The target is a histidine phosphatase family protein from Roseibacillus.

Target sequence: MELFLVRHGKAEDIAPDRTDAGRRLTSKGWKQARAVGRLLVELGHSPDLVLSSPRERARETAAGILHAAALPEQPVVQEWLDFHLHPETVMAELAALPAELERVVLVGHEPSFSALVNWLLGAEAGYCEMKKAALAHFQLAPPSRQGALLKMLVPPRVLIG

Starting nanobody, numbered sequentially along the chain like the target: QVQLQESGGGLVQAGGSLRLSCAASEHWDIIRSLGWFRQAPGKEREFVAAIRLFDDSTYYADSVKGRFTISRDNAKRTQYLQMSSLKPEDTAVYYCAASFGRGVDPTSQDNLYWGQGTQVTVSS

Backbone model:
Amino acid sequence: MELFLVRHGKAEDIAPDRTDAGRRLTSKGWKQARAVGRLLVELGHSPDLVLSSPRERARETAAGILHAAALPEQPVVQEWLDFHLHPETVMAELAALPAELERVVLVGHEPSFSALVNWLLGAEAGYCEMKKAALAHFQLAPPSRQGALLKMLVPPRVLIG
Amino acid sequence: QVQLQESGGGLVQAGGSLRLSCAASEHWDIIRSLGWFRQAPGKEREFVAAIRLFDDSTYYADSVKGRFTISRDNAKRTQYLQMSSLKPEDTAVYYCAASFGRGVDPTSQDNLYWGQGTQVTVSS
Repeated sequence: MELFLVRHGKAEDIAPDRTDAGRRLTSKGWKQARAVGRLLVELGHSPDLVLSSPRERARETAAGILHAAALPEQPVVQEWLDFHLHPETVMAELAALPAELERVVLVGHEPSFSALVNWLLGAEAGYCEMKKAALAHFQLAPPSRQGALLKMLVPPRVLIG
Repeated sequence: QVQLQESGGGLVQAGGSLRLSCAASEHWDIIRSLGWFRQAPGKEREFVAAIRLFDDSTYYADSVKGRFTISRDNAKRTQYLQMSSLKPEDTAVYYCAASFGRGVDPTSQDNLYWGQGTQVTVSS
């Protein structure tokens, strides 16, 4: 499995409904989401599946990735990608996916995504930084801590400056 | 693994109606298409109907078009095949199927996950 962890793009500080869950991407956040999708296609990693946290900014980031990859489906929302993510739950969910889904994108949040990256590497917290729209790529053989190989970590500045 | 469970098969007289159901145990939210195939004794399994989940596009074999309707209920994680104006030649084991791939041919049997099948018998 090729796993891609994407922190949601830049979001507005205040949602129209004043909830954290309702905060939307900025214009820059949309540009970041599309740039991630284009990179994945250029690298030959067009996604088989894009999963998102239920937060609007994560769903919009996932939609931007799909659109830039010319993929017609909507993001699939997964509650286990929301705040308080558990790395062992993530691995169990990925291991349960149909085997033909080889390239999987997860869109989520900090600090849980940097914690997940550190956990996969066998490291403590604080060895990884994931800025908004950052991309971490792991090869999982199988979806487990022992099967994980970090392939790249790309900050958003590389994609759009 | 996803598990598909068919129900609603049985014996019906010609001209009658029947509704088949197929429930998915897991992975409903990542299924890309759902469908029905059928196999009569001594014949190849053949395509009946499919629904593509991202836009609800439906596809039917010519032999069932206008008589059968495929639909879904996301809350129940179930697809349905409503069969009307049934004919003796509709007698078969009906299999529900799911695909997680972006395959473009709704009639293809490649990379499908299958239910156990349910018998439909149409008496003359």

Every structure and binding outcome here is a computed prediction, and nothing has been measured.

Trial 1 applies I30F/R102K to the starting nanobody, the initial reference, and predicted affinity falls sharply. In the reference, CDR1 Ile30 rests against target Leu49, Val76 and Pro98. CDR3 Arg102 hydrogen-bonds to the backbone of target Pro47 and Asp48, lies against Asp48 and Leu71, and forms a salt bridge with Glu73. The variant cannot be placed reliably on the target. Phenylalanine may crowd the hydrophobic patch, and lysine has fewer hydrogen-bond donors than arginine, but this trial cannot separate their effects.

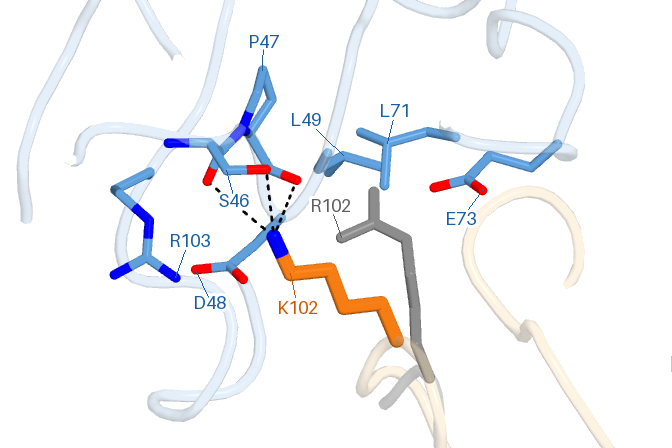
R102K near target Pro47, Asp48, Leu71 and Glu73, with the old side chain gray, the new one orange and target residues blue. Each close-up shows one of several predicted models, with close polar atoms joined by dashes; only those that persist from model to model count as bonds in the text.

Trial 2, R32K in CDR1, is predicted to strengthen binding. Arg32 hydrogen-bonds to the backbone of target Asp48 and pairs with Glu73, while Lys32 keeps only the hydrogen bond. Losing a salt bridge does not explain a gain, although a slimmer side chain may fit more easily where binder Arg102 also reaches in. This variant becomes the reference.

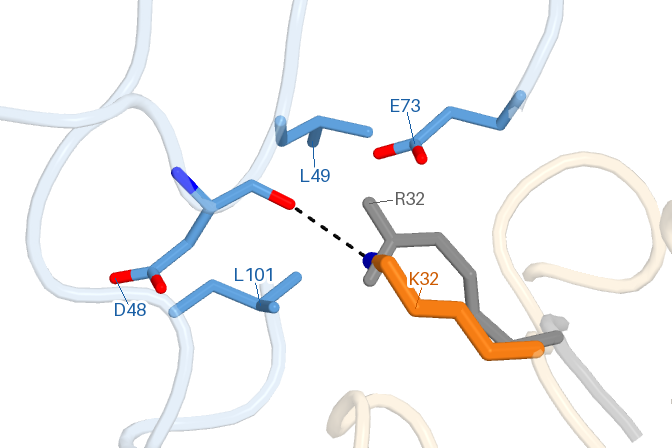
R32K beside target Asp48, Leu49 and Glu73.

Trial 3, R102S, gives a large predicted loss. Serine hydrogen-bonds to target Glu73 but gives up the arginine's backbone bonds, packing and salt bridge. Binder Lys32 now touches Glu73 and pairs with its charge, which apparently cannot make up for the long side chain lost at 102.

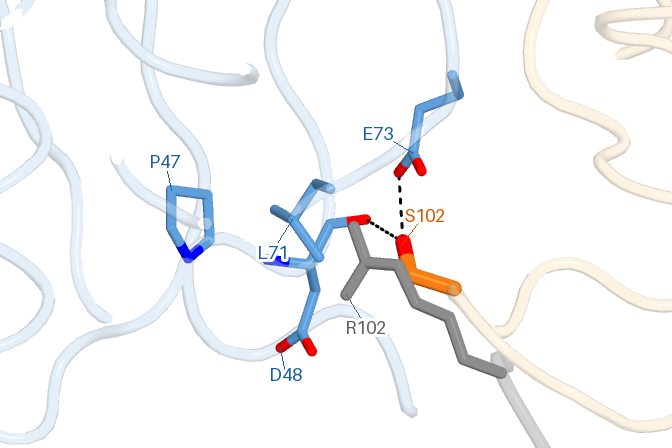
R102S with target Pro47, Asp48, Leu71 and Glu73.

Trial 4, N111S in CDR3, is expected to reduce affinity. Both asparagine and serine only graze target Glu100, so the contacts offer no clear cause. The reference keeps Asn111.

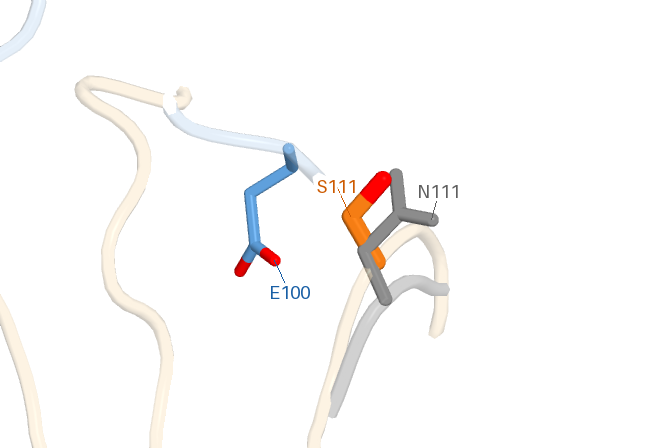
N111S near target Glu100.

With F54S/G101L in trial 5, predicted affinity rises. In CDR2, Phe54 lies against target Pro72 and Glu73, and the smaller serine touches only Pro72. In CDR3, Gly101 has no lasting contact, whereas leucine settles against target Glu100. Binder Arg102 also loses its hydrogen bond to the Asp48 backbone. Leucine may help by adding contact surface, and serine by removing a greasy ring from beside a charge, but neither can be credited alone. Both changes join Lys32 in the reference.

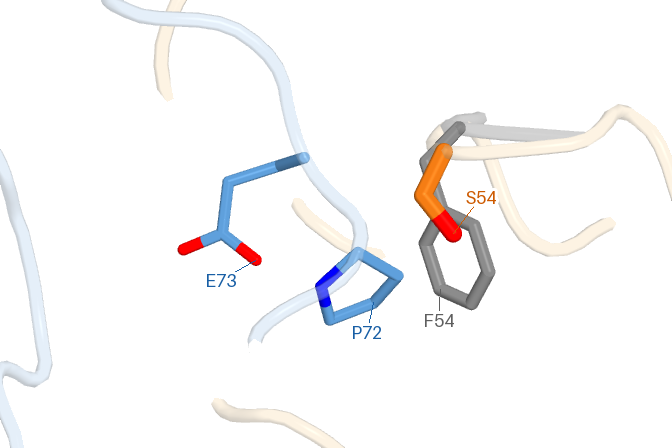
F54S beside target Pro72 and Glu73.

Trial 6, Q109D in CDR3, is predicted to weaken binding greatly. Neither residue makes sustained contact with the target, and binder Arg102 even regains its bond to the Asp48 backbone. The cause may be indirect, such as an altered loop shape or an added negative charge near an acidic target surface.

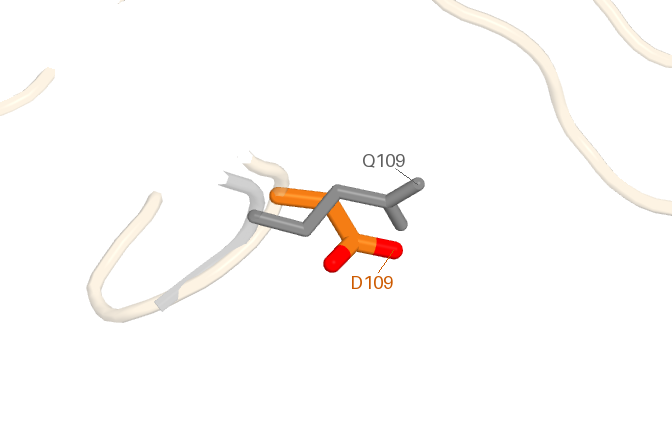
Q109D, with no target residue close enough to draw.

Trial 7, H27Y in CDR1, brings a steep predicted loss. His27 hydrogen-bonds to the backbone of target Ala96 and sits against Pro98. With tyrosine, no dependable binding pose emerges. The larger ring probably cannot present a hydrogen-bond donor where the compact imidazole does.

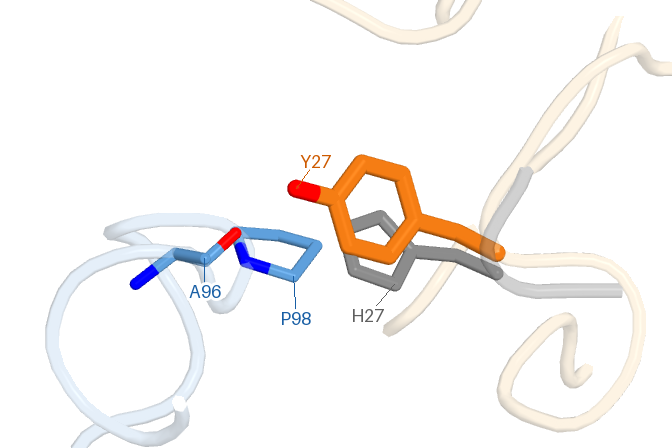
H27Y laid onto the reference pose, near target Ala96 and Pro98.

In trial 8, I30N/Y113W is expected to reduce affinity severely. Ile30 covers target Leu49, Val76 and Pro98, while CDR3 Tyr113 both hydrogen-bonds to and leans on target Glu100. The variant's placement is too uncertain to read new contacts. Asparagine would put a polar amide on a hydrophobic patch, and tryptophan lacks tyrosine's hydroxyl, so either or both could be responsible.

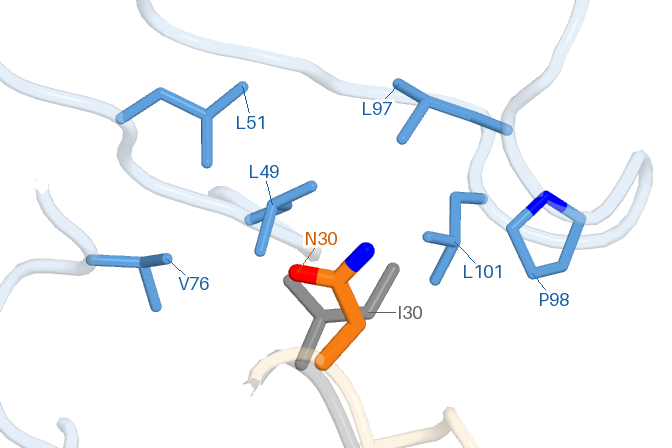
I30N laid onto the reference pose, near target Leu49, Val76, Pro98 and Leu101.

Trial 9 makes L34M/L112K, and predicted affinity drops a long way. CDR1 position 34 stays off the target as either leucine or methionine. CDR3 Leu112 has no regular contact, and lysine there merely brushes target Glu100, which binder Phe100 now also touches. These small shifts do not account for the loss, so one or both leucines may matter to the nanobody's own structure.

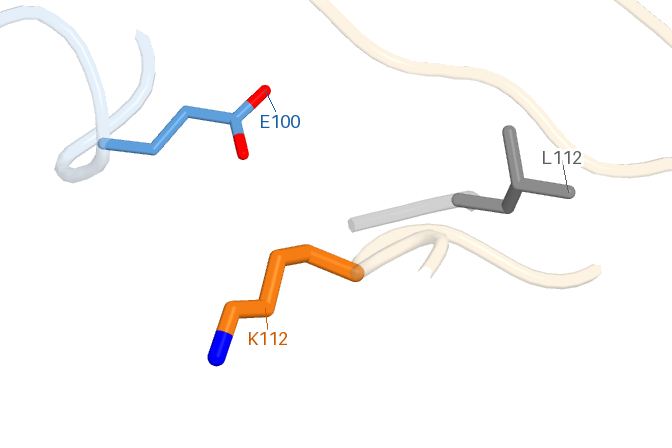
L112K near target Glu100.

Trial 10, L101N, is predicted to weaken binding. Binder Leu101 lies against target Glu100, which asparagine hardly reaches. Binder Arg102 recovers its Asp48 backbone bond and adds packing against Glu73, without offsetting the loss. This suggests that leucine's nonpolar bulk is useful, perhaps against the glutamate's carbon chain, although it does not settle the contribution of Ser54.

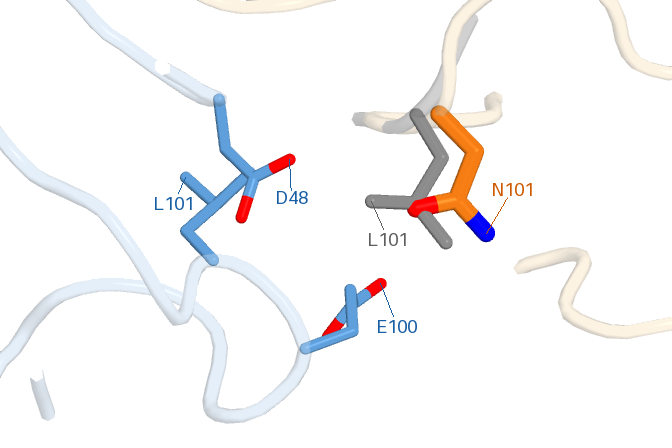
L101N with target Asp48, Glu100 and Leu101.

Trial 11, L53W/L112K, produces a major predicted loss. Neither CDR2 position 53 nor position 112 holds a contact with the target, before or after. Elsewhere, binder Tyr113 gains contact with target Pro98 and a hydrogen bond to the Ala99 backbone, while binder Phe100 comes away from target Leu101. CDR3 seems to sit differently, but the shift cannot be assigned to either change.

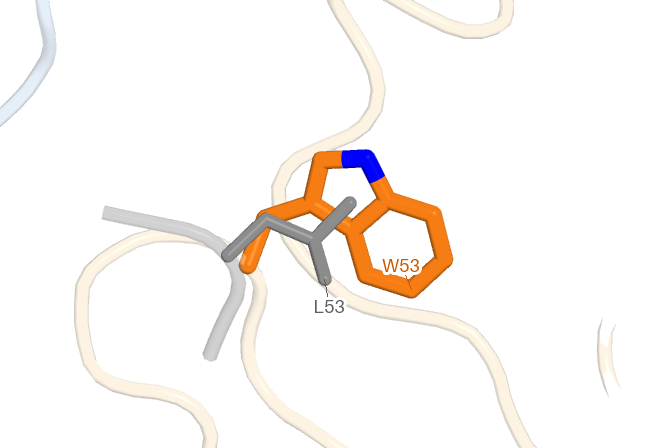
L53W, with no target residue within drawing range.

For Q109D/L112K in trial 12, predicted affinity falls heavily. Both positions remain clear of the target, and binder Arg102 again picks up the Asp48 backbone bond, so the contacts leave the result unexplained. Q109D is already costly alone, and adding a positive charge nearby does not rescue it.

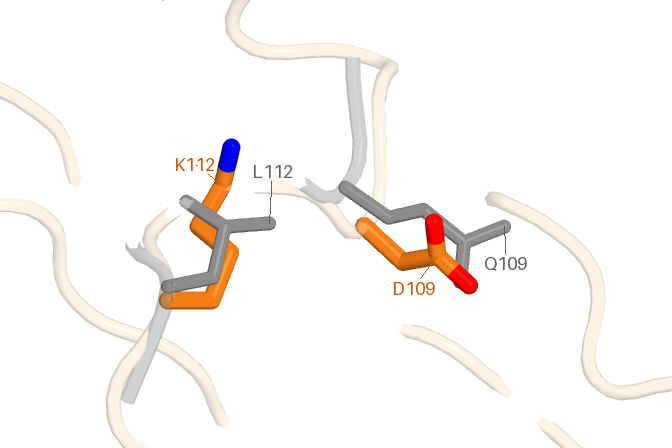
Q109D/L112K, with no target residue near enough to show.

Trial 13, L112K alone, is expected to reduce affinity greatly. Neither leucine nor lysine engages the target, but the hydrogen bond to the target's Asp48 backbone passes from binder Lys32 to Arg102. Leu112 may support the shape of CDR3 through hydrophobic packing that a charged residue would disturb. This change could be enough to explain the losses in trials 9, 11 and 12, leaving the effects of L34M and L53W unknown.

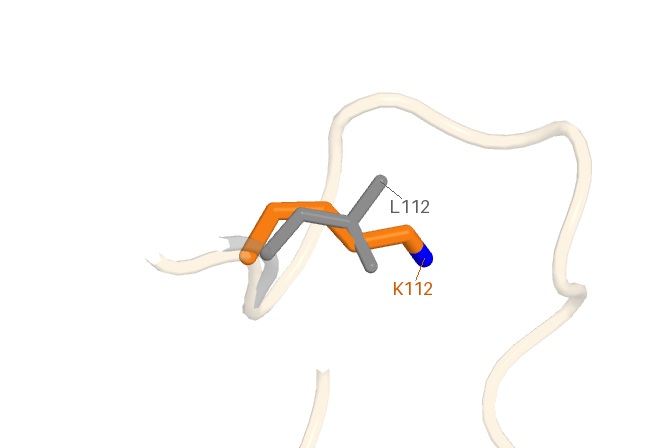
L112K, with no target residue close enough to appear.

Trial 14, R102K alone, gives a large predicted loss. In the reference, Arg102 bonds to the backbone of target Pro47, lies against Asp48 and Leu71, and pairs with Glu73. The lysine variant finds no well-defined position on the target. Positive charge alone thus seems insufficient, probably because arginine's flat guanidinium group can serve a backbone carbonyl and a carboxylate at once. R102K could also account for trial 1, so I30F cannot be judged separately.

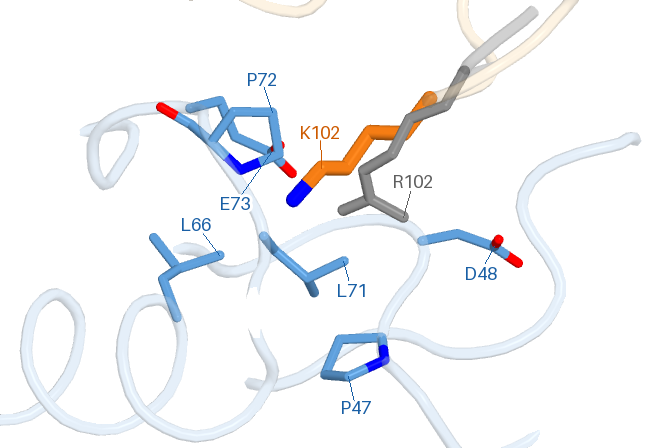
R102K laid onto the reference pose, near target Pro47, Asp48, Leu71 and Glu73.

Trial 15, H27W/R102I, is predicted to weaken binding drastically. Trp27 touches target Leu97 in place of histidine's Ala96 backbone bond and Pro98 contact. Ile102 packs against target Asp48, Leu71 and Glu73 but forms neither the Pro47 bond nor the salt bridge. Binder Lys32 also loses its Asp48 bond, while Tyr113 gains contact with target Pro98. Packing apparently cannot replace these polar interactions, though the loss cannot be divided between the two changes.

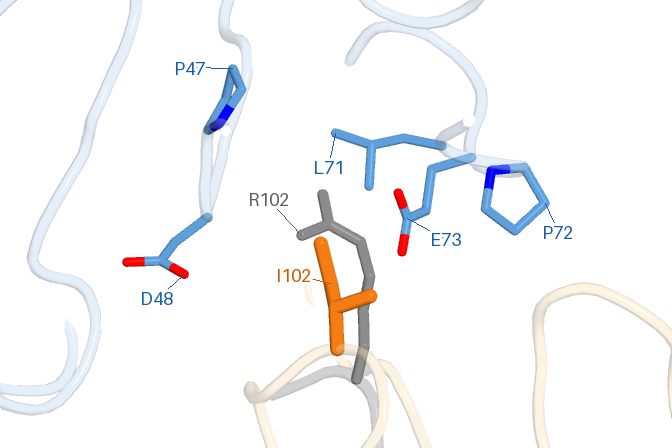
R102I with target Pro47, Asp48, Leu71 and Glu73.

The best design overall is the reference from trial 5, carrying R32K/F54S/G101L. Its interface is modelled with confidence, and it is predicted to bind far more strongly than the starting nanobody.

Final sequence: QVQLQESGGGLVQAGGSLRLSCAASEHWDIIKSLGWFRQAPGKEREFVAAIRLSDDSTYYADSVKGRFTISRDNAKRTQYLQMSSLKPEDTAVYYCAASFLRGVDPTSQDNLYWGQGTQVTVSS

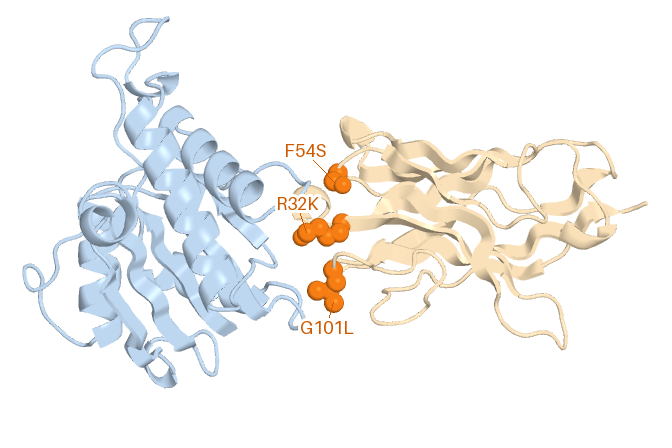
The whole final complex, with the target pale blue, the binder pale orange and side chains that differ from the start shown as orange spheres.

Against this target, the predictions favor precisely placed polar groups around a hydrophobic patch. Binder position 102 needs arginine to span the target's Pro47 backbone, Asp48, Leu71 and Glu73. Position 32 does better with lysine than arginine at the target's Asp48 backbone, and position 27 suits a compact histidine bonded to the Ala96 backbone. Binder Ile30 and Phe100 supply the nonpolar side chains that cover target Leu49, Val76, Pro98 and Leu101, and Tyr113 bonds to target Glu100, although none of these three is tested alone. Leucine at binder position 101, against target Glu100, is favored together with a small serine at 54, beside target Pro72.

The predictions argue against replacing binder Arg102, even with lysine, against larger aromatic rings at 27, and against asparagine at 101. They also favor keeping binder Gln109, Asn111 and Leu112, where changes lower predicted affinity despite little or no contact with the target.